An arginine stands on a helix beside a patch of leucine, methionine and valine side chains, with more arginines nearby. This is the binding site on the target, the site-specific recombinase XerD from Alphaproteobacteria, and the binder is a nanobody. All structures and binding effects here come from computation, not from laboratory measurement.

Target sequence: MATLPIDRPVSPLRQRMIDDMTMRAMRSRTQHDYVRHVRAFAAFLRRSPDTATAEDVRRFQLHQREHGVGESVINGSVSALRFLFDVTLERPDLSRRPVLAHRPRSCLTY

Starting nanobody: DVQLQESGGGLVQAGGSLRLSCAASGSIIYFYNLGWWRQAPGKEREFVARIRRGGSTVLADSVKGRFTISIDSAENTLALQMNRLKPEDTAVYYCFAGTFDGYWGQGTQVTVSS

Numbering runs sequentially along each chain and follows no antibody scheme. Every substitution is in the binder, and each mutant is built on and compared with the incumbent, the best design so far.

True or false: the Asn33Ile, Arg52Ser, Thr99Lys mutant would outperform the starting design in binding.

Prediction: False, it would fall far short. CDR1's Asn33 rests against the target's Pro12, which CDR2's Arg52 only grazes. CDR3's Thr99 lies against the target's Arg47 and Ser48, and makes a backbone hydrogen bond to Ser11. The mutant has no reliable pose. A lysine beside the target's Arg47 may be repelled, but the three substitutions cannot be judged separately.

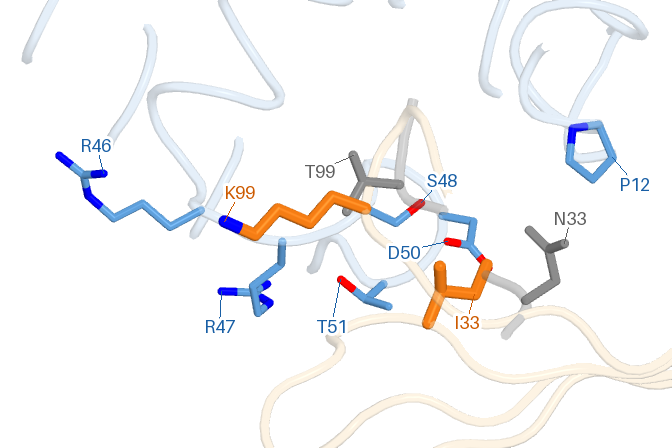
Thr99Lys and Asn33Ile near the target's Pro12, Arg47 and Ser48, with old side chains gray, new ones orange and target residues blue. In every panel, a dashed line is a polar contact in that particular model; some don't hold up in repeat predictions, and the text doesn't count them.

Assume Tyr30Arg and Arg53His are introduced. Is binding expected to drop?

Prediction: Yes, it drops. Tyr30 in CDR1 leans on the target's Arg47, and Arg53 in CDR2 forms a salt bridge with the target's Asp50. The mutant's placement is uncertain. Arginine at 30 would bring like charges together, while the shorter, mostly neutral histidine is unlikely to keep the bridge.

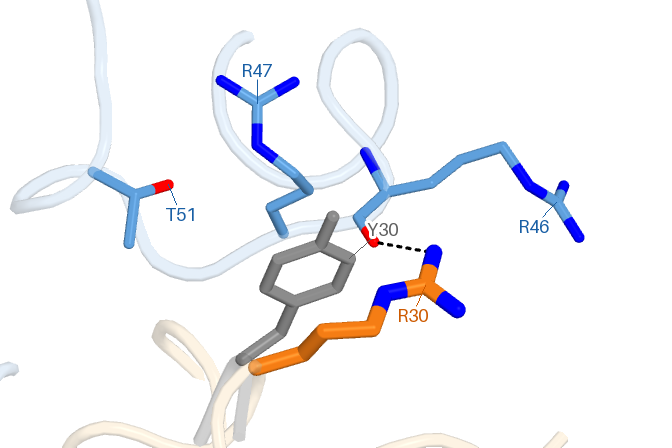
Tyr30Arg beside the target's Arg46, Arg47 and Thr51.

What is the verdict on Tyr30Phe with Asp101Asn?

Prediction: Beneficial, and this mutant becomes the incumbent. Phe30 keeps both the packing on the target's Arg47 and a backbone-to-backbone hydrogen bond with Ser48, so the hydroxyl appears dispensable. In CDR3, Asp101's salt bridges to the target's Arg14 and Arg39 give way to Asn101's hydrogen bonds with Arg39, including its backbone. The binder's Phe100 gains a backbone hydrogen bond to the target's Arg14. An amide can donate as well as accept hydrogen bonds, which may suit this spot, though neither substitution is tested alone.

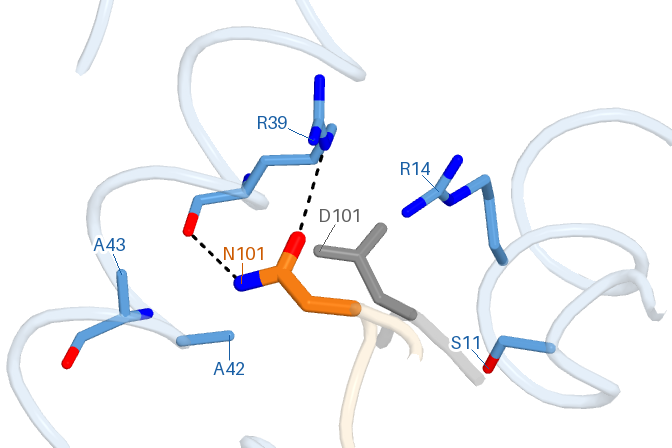
Asp101Asn with the target's Arg14 and Arg39.

Does Gly98Pro improve binding, or is it a liability?

Prediction: It is a severe liability. Gly98 has no lasting contact with the target, yet the mutant finds no dependable pose. Proline restricts the backbone and may distort the CDR3 stretch that carries Thr99, Phe100 and Asn101.

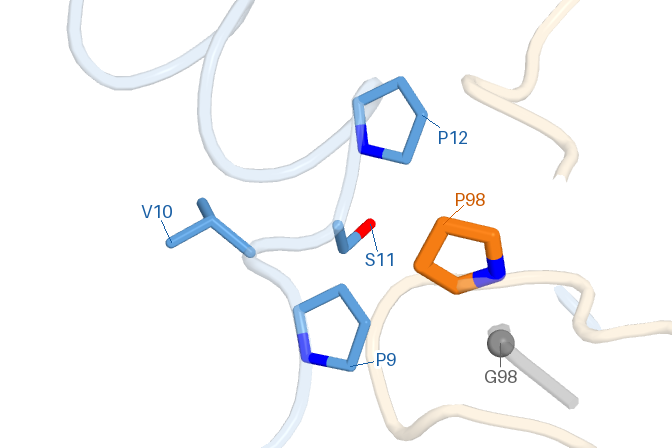
Gly98Pro near the target's Pro9, Ser11 and Pro12.

Could Phe30Leu, Phe100Asp and Asn101Gln together boost affinity?

Prediction: No, they likely reduce it sharply. Phe100 nestles among the target's Leu13, Arg14, Met17, Val35, Val38, Arg39 and Pro49. Burying a carboxylate in this largely hydrophobic pocket is probably costly. Leucine also removes the ring beside the target's Arg47, and glutamine lengthens the amide that meets Arg39. No pose is trustworthy enough to show which matters most.

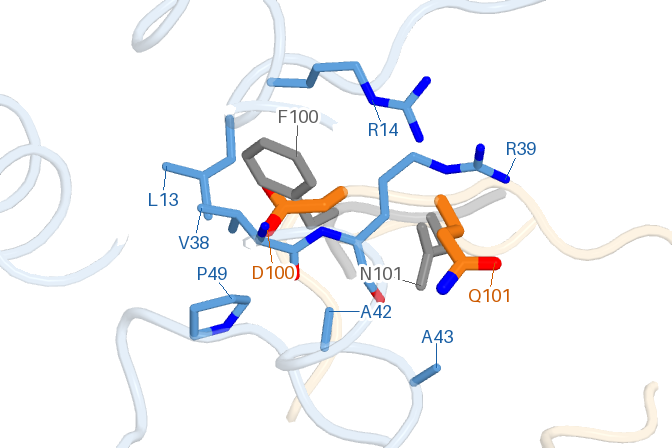
Phe100Asp and Asn101Gln laid onto the incumbent's pose, near the target's Leu13, Arg14, Val38 and Arg39.

True or false: the Val58Lys, Asn101Asp mutant would bind better than the incumbent.

Prediction: False, it would do far worse. Val58 in CDR2 makes no steady target contact, while Asn101 hydrogen-bonds to the target's Arg39. The mutant cannot be placed with confidence. Since the starting design docks with Asp101, aspartate alone seems an incomplete explanation, and the lysine may contribute indirectly.

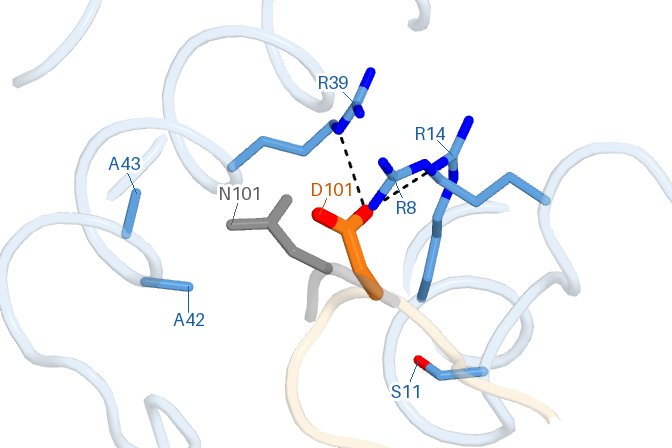
Asn101Asp beside the target's Arg14 and Arg39.

Assume Phe100Ile and Tyr103Ser are introduced. Should binding weaken?

Prediction: Yes, greatly, and no convincing pose remains. Isoleucine is hydrophobic, but it is smaller than phenylalanine and branched near the backbone, so it may fill the pocket poorly. CDR3's Tyr103 only brushes the target's Ala43, although losing its ring could also unsettle the loop.

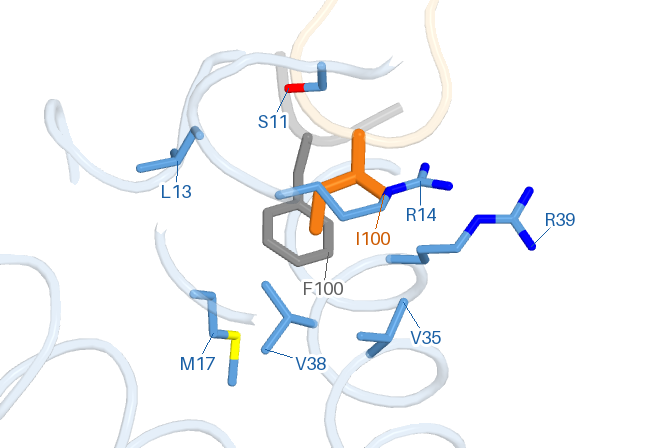
Phe100Ile laid onto the incumbent's pose, among the target's Leu13, Met17, Val35 and Val38.

What is the verdict on Phe30Gly?

Prediction: Detrimental. Glycine retains the backbone hydrogen bond to the target's Ser48, which needs no side chain, but gives up the packing on Arg47. That lost contact plausibly accounts for the decline in this setting.

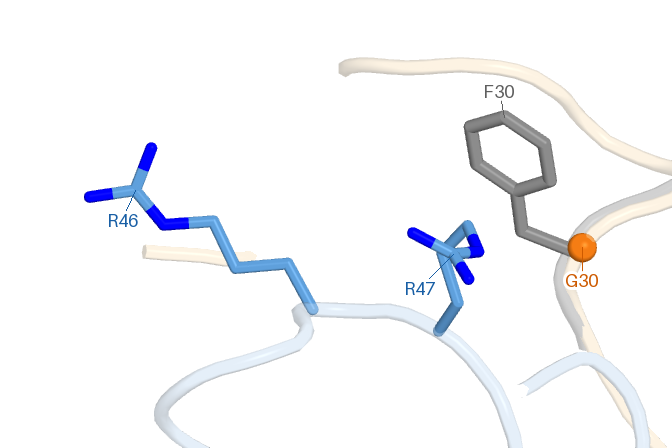
Phe30Gly beside the target's Arg46 and Arg47.

Does Phe96Arg help binding, or hurt it?

Prediction: It hurts badly. Phe96, at the base of CDR3, lightly touches the target's Pro9, and with arginine the pose becomes uncertain. So light a contact hardly explains the loss. A long cation may be unwelcome near the target's Arg8, or may disturb the nanobody itself.

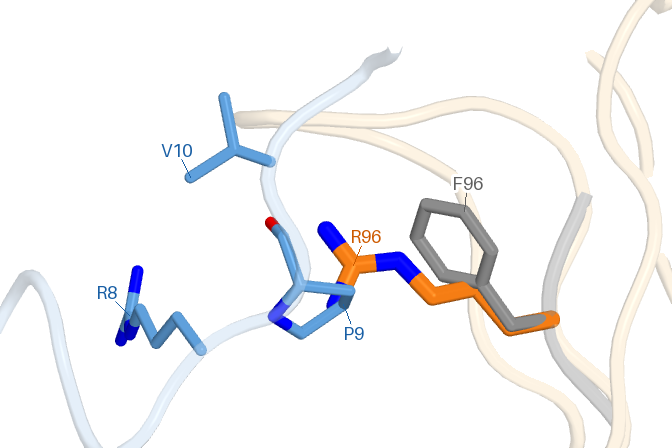
Phe96Arg laid onto the incumbent's pose, near the target's Arg8 and Pro9.

Could Gly102Ala raise affinity?

Prediction: No, it likely stays about level, and the incumbent stands. This CDR3 glycine has no steady target contact, whereas alanine skims the target's Pro9 and Ser11. The binder's Asn101 loses a hydrogen bond to the target's Arg39, so small gains and losses may cancel.

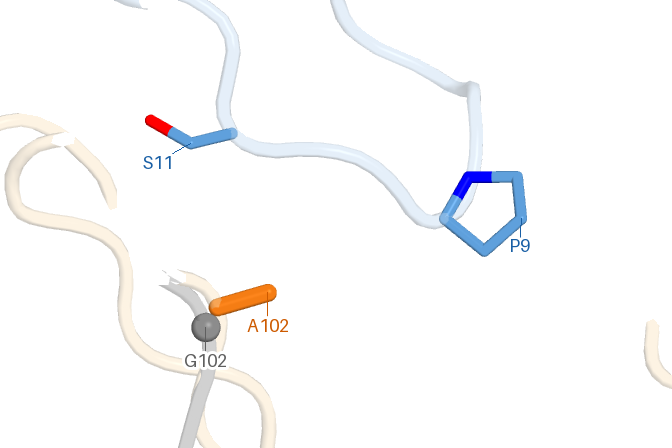
Gly102Ala near the target's Pro9 and Ser11.

True or false: the Phe31Asp, Arg52Lys, Arg53Phe mutant would beat the incumbent.

Prediction: False, it would trail far behind, with no settled pose. The binder's Phe31 and Arg52 only graze the target's Ser48 and Pro12, respectively. The clearest chemical loss is at 53, where phenylalanine cannot form the salt bridge with the target's Asp50, though the other substitutions may share the blame.

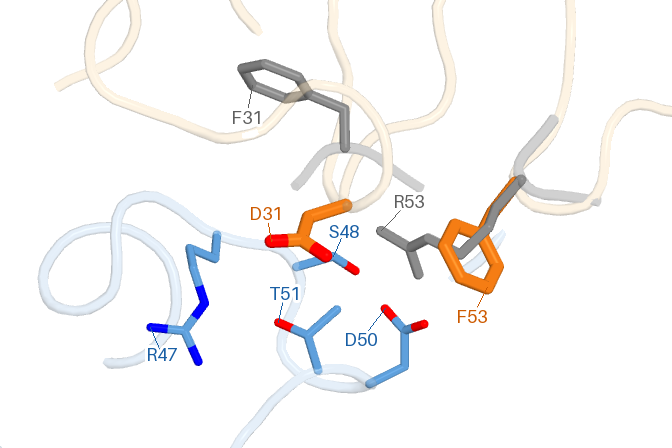
Arg53Phe and Phe31Asp laid onto the incumbent's pose, near the target's Ser48 and Asp50.

Assume Phe30Gly, Asn33Glu and Gly98Ser are introduced. Is binding expected to fall?

Prediction: No, it rises greatly, and all three pass into the new incumbent. Gly30 again keeps only the backbone bond to the target's Ser48. Glu33 rests on the target's Pro12 as asparagine did, Ser98 newly brushes Ser11 and Pro12, and the binder's Arg53 now packs against Asp50. Because Phe30Gly alone is detrimental, the gain presumably depends on one or both of its companions. Glutamate may complement the arginine-rich surface, and serine may steady CDR3, but these modest contact changes do not explain so large a gain.

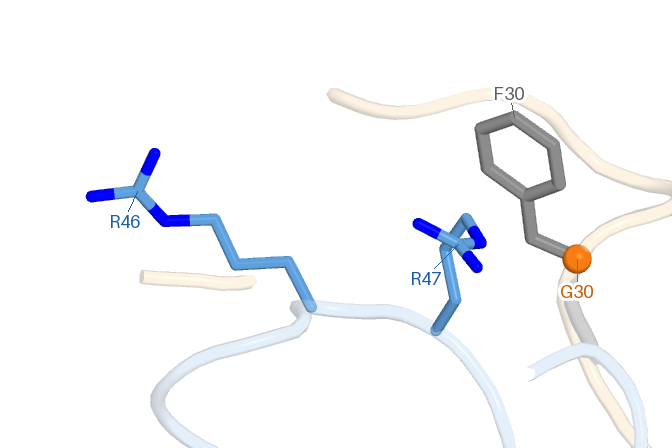
Phe30Gly with the target's Arg46 and Arg47.

What is the verdict on Phe31Leu?

Prediction: Detrimental. Either side chain at this CDR1 position makes only glancing contact with the target's Ser48. However, the binder's Arg53 loses its packing on the target's Asp50, suggesting that the ring helps by supporting neighbouring binder residues.

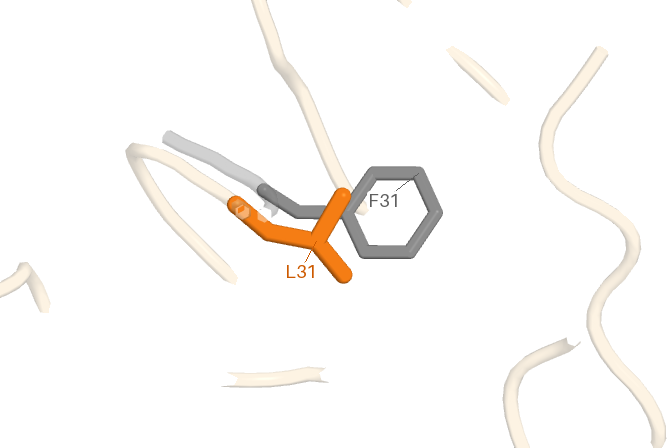
Phe31Leu, with no target residue close enough to be drawn.

Does Arg53Phe with Thr99Gly improve binding, or is the pair a liability?

Prediction: It is a major liability, leaving no credible pose. Phenylalanine again removes the charge that pairs with the target's Asp50. Thr99 now makes a backbone hydrogen bond to the target's Ser48 and packs on Arg47 and Ser48. Glycine would strip away its side chain and could loosen the loop, so either substitution may be responsible.

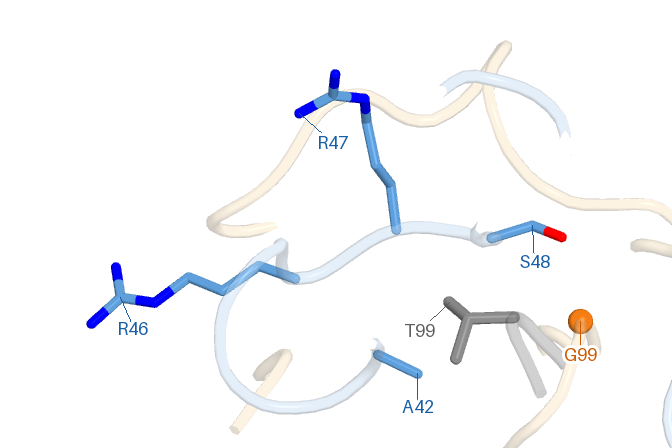
Thr99Gly near the target's Arg47 and Ser48.

Could Gly30Ala, Glu33Asp and Asn101Gly strengthen binding?

Prediction: No, they likely weaken it greatly. Ala30 restores packing on the target's Arg47, and Asp33 stays against Pro12. Gly101, however, merely grazes the target's Ser11, whereas Asn101 hydrogen-bonds to both Arg14 and Arg39 in the incumbent. The pose shifts: the binder's Thr99 switches its backbone bond from Ser48 to Ser11, Phe100 loses its bond to Arg14, and Arg53 no longer packs on Asp50. The missing amide is the likeliest cause, though it is not isolated.

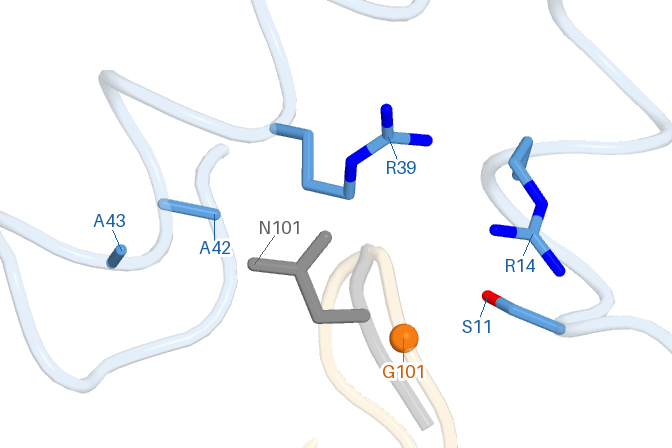
Asn101Gly near the target's Ser11, Arg14 and Arg39.

True or false: the Phe96His mutant would outperform the incumbent.

Prediction: True, it would, and it takes over. Both rings pack on the target's Pro9, so the contacts leave the gain unexplained. Histidine offers a flat face that is more polar than phenylalanine's, without the length and fixed charge of arginine, which may suit this position.

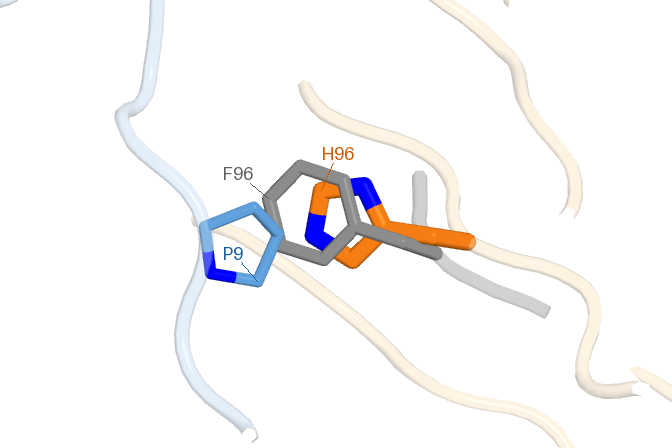
Phe96His against the target's Pro9.

This last mutant is the best overall, with a confidently modelled interface and predicted binding far better than at the start. It carries Tyr30Gly, Asn33Glu, Phe96His, Gly98Ser and Asp101Asn.

Final nanobody: DVQLQESGGGLVQAGGSLRLSCAASGSIIGFYELGWWRQAPGKEREFVARIRRGGSTVLADSVKGRFTISIDSAENTLALQMNRLKPEDTAVYYCHASTFNGYWGQGTQVTVSS

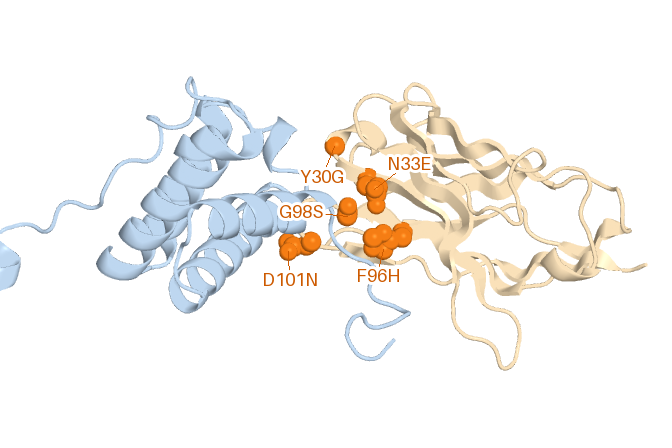
The whole final complex, with the target pale blue, the binder pale orange and side chains that differ from the start as orange spheres.

For this target, the predictions favor a phenylalanine at binder position 100 to fill the hydrophobic pocket, and an asparagine at 101 to hydrogen-bond with the target's Arg14 and Arg39. They favor Arg53 opposite the target's Asp50, Thr99 against its Arg47 and Ser48, and histidine at 96 on its Pro9. The binder's Tyr32 and Trp104, never varied, add aromatic packing around the target's Pro12 and Pro9. Binder position 30 supplies a backbone bond to the target's Ser48, with glycine favored only in the company of Glu33 and Ser98.

In the binder, the predictions argue against arginine at 96, proline at 98 and leucine in place of Phe31. Less directly, since these substitutions come in groups, they discourage new positive charges facing the target's arginines and any loss of the ring at 100, the amide at 101 or the charge at 53.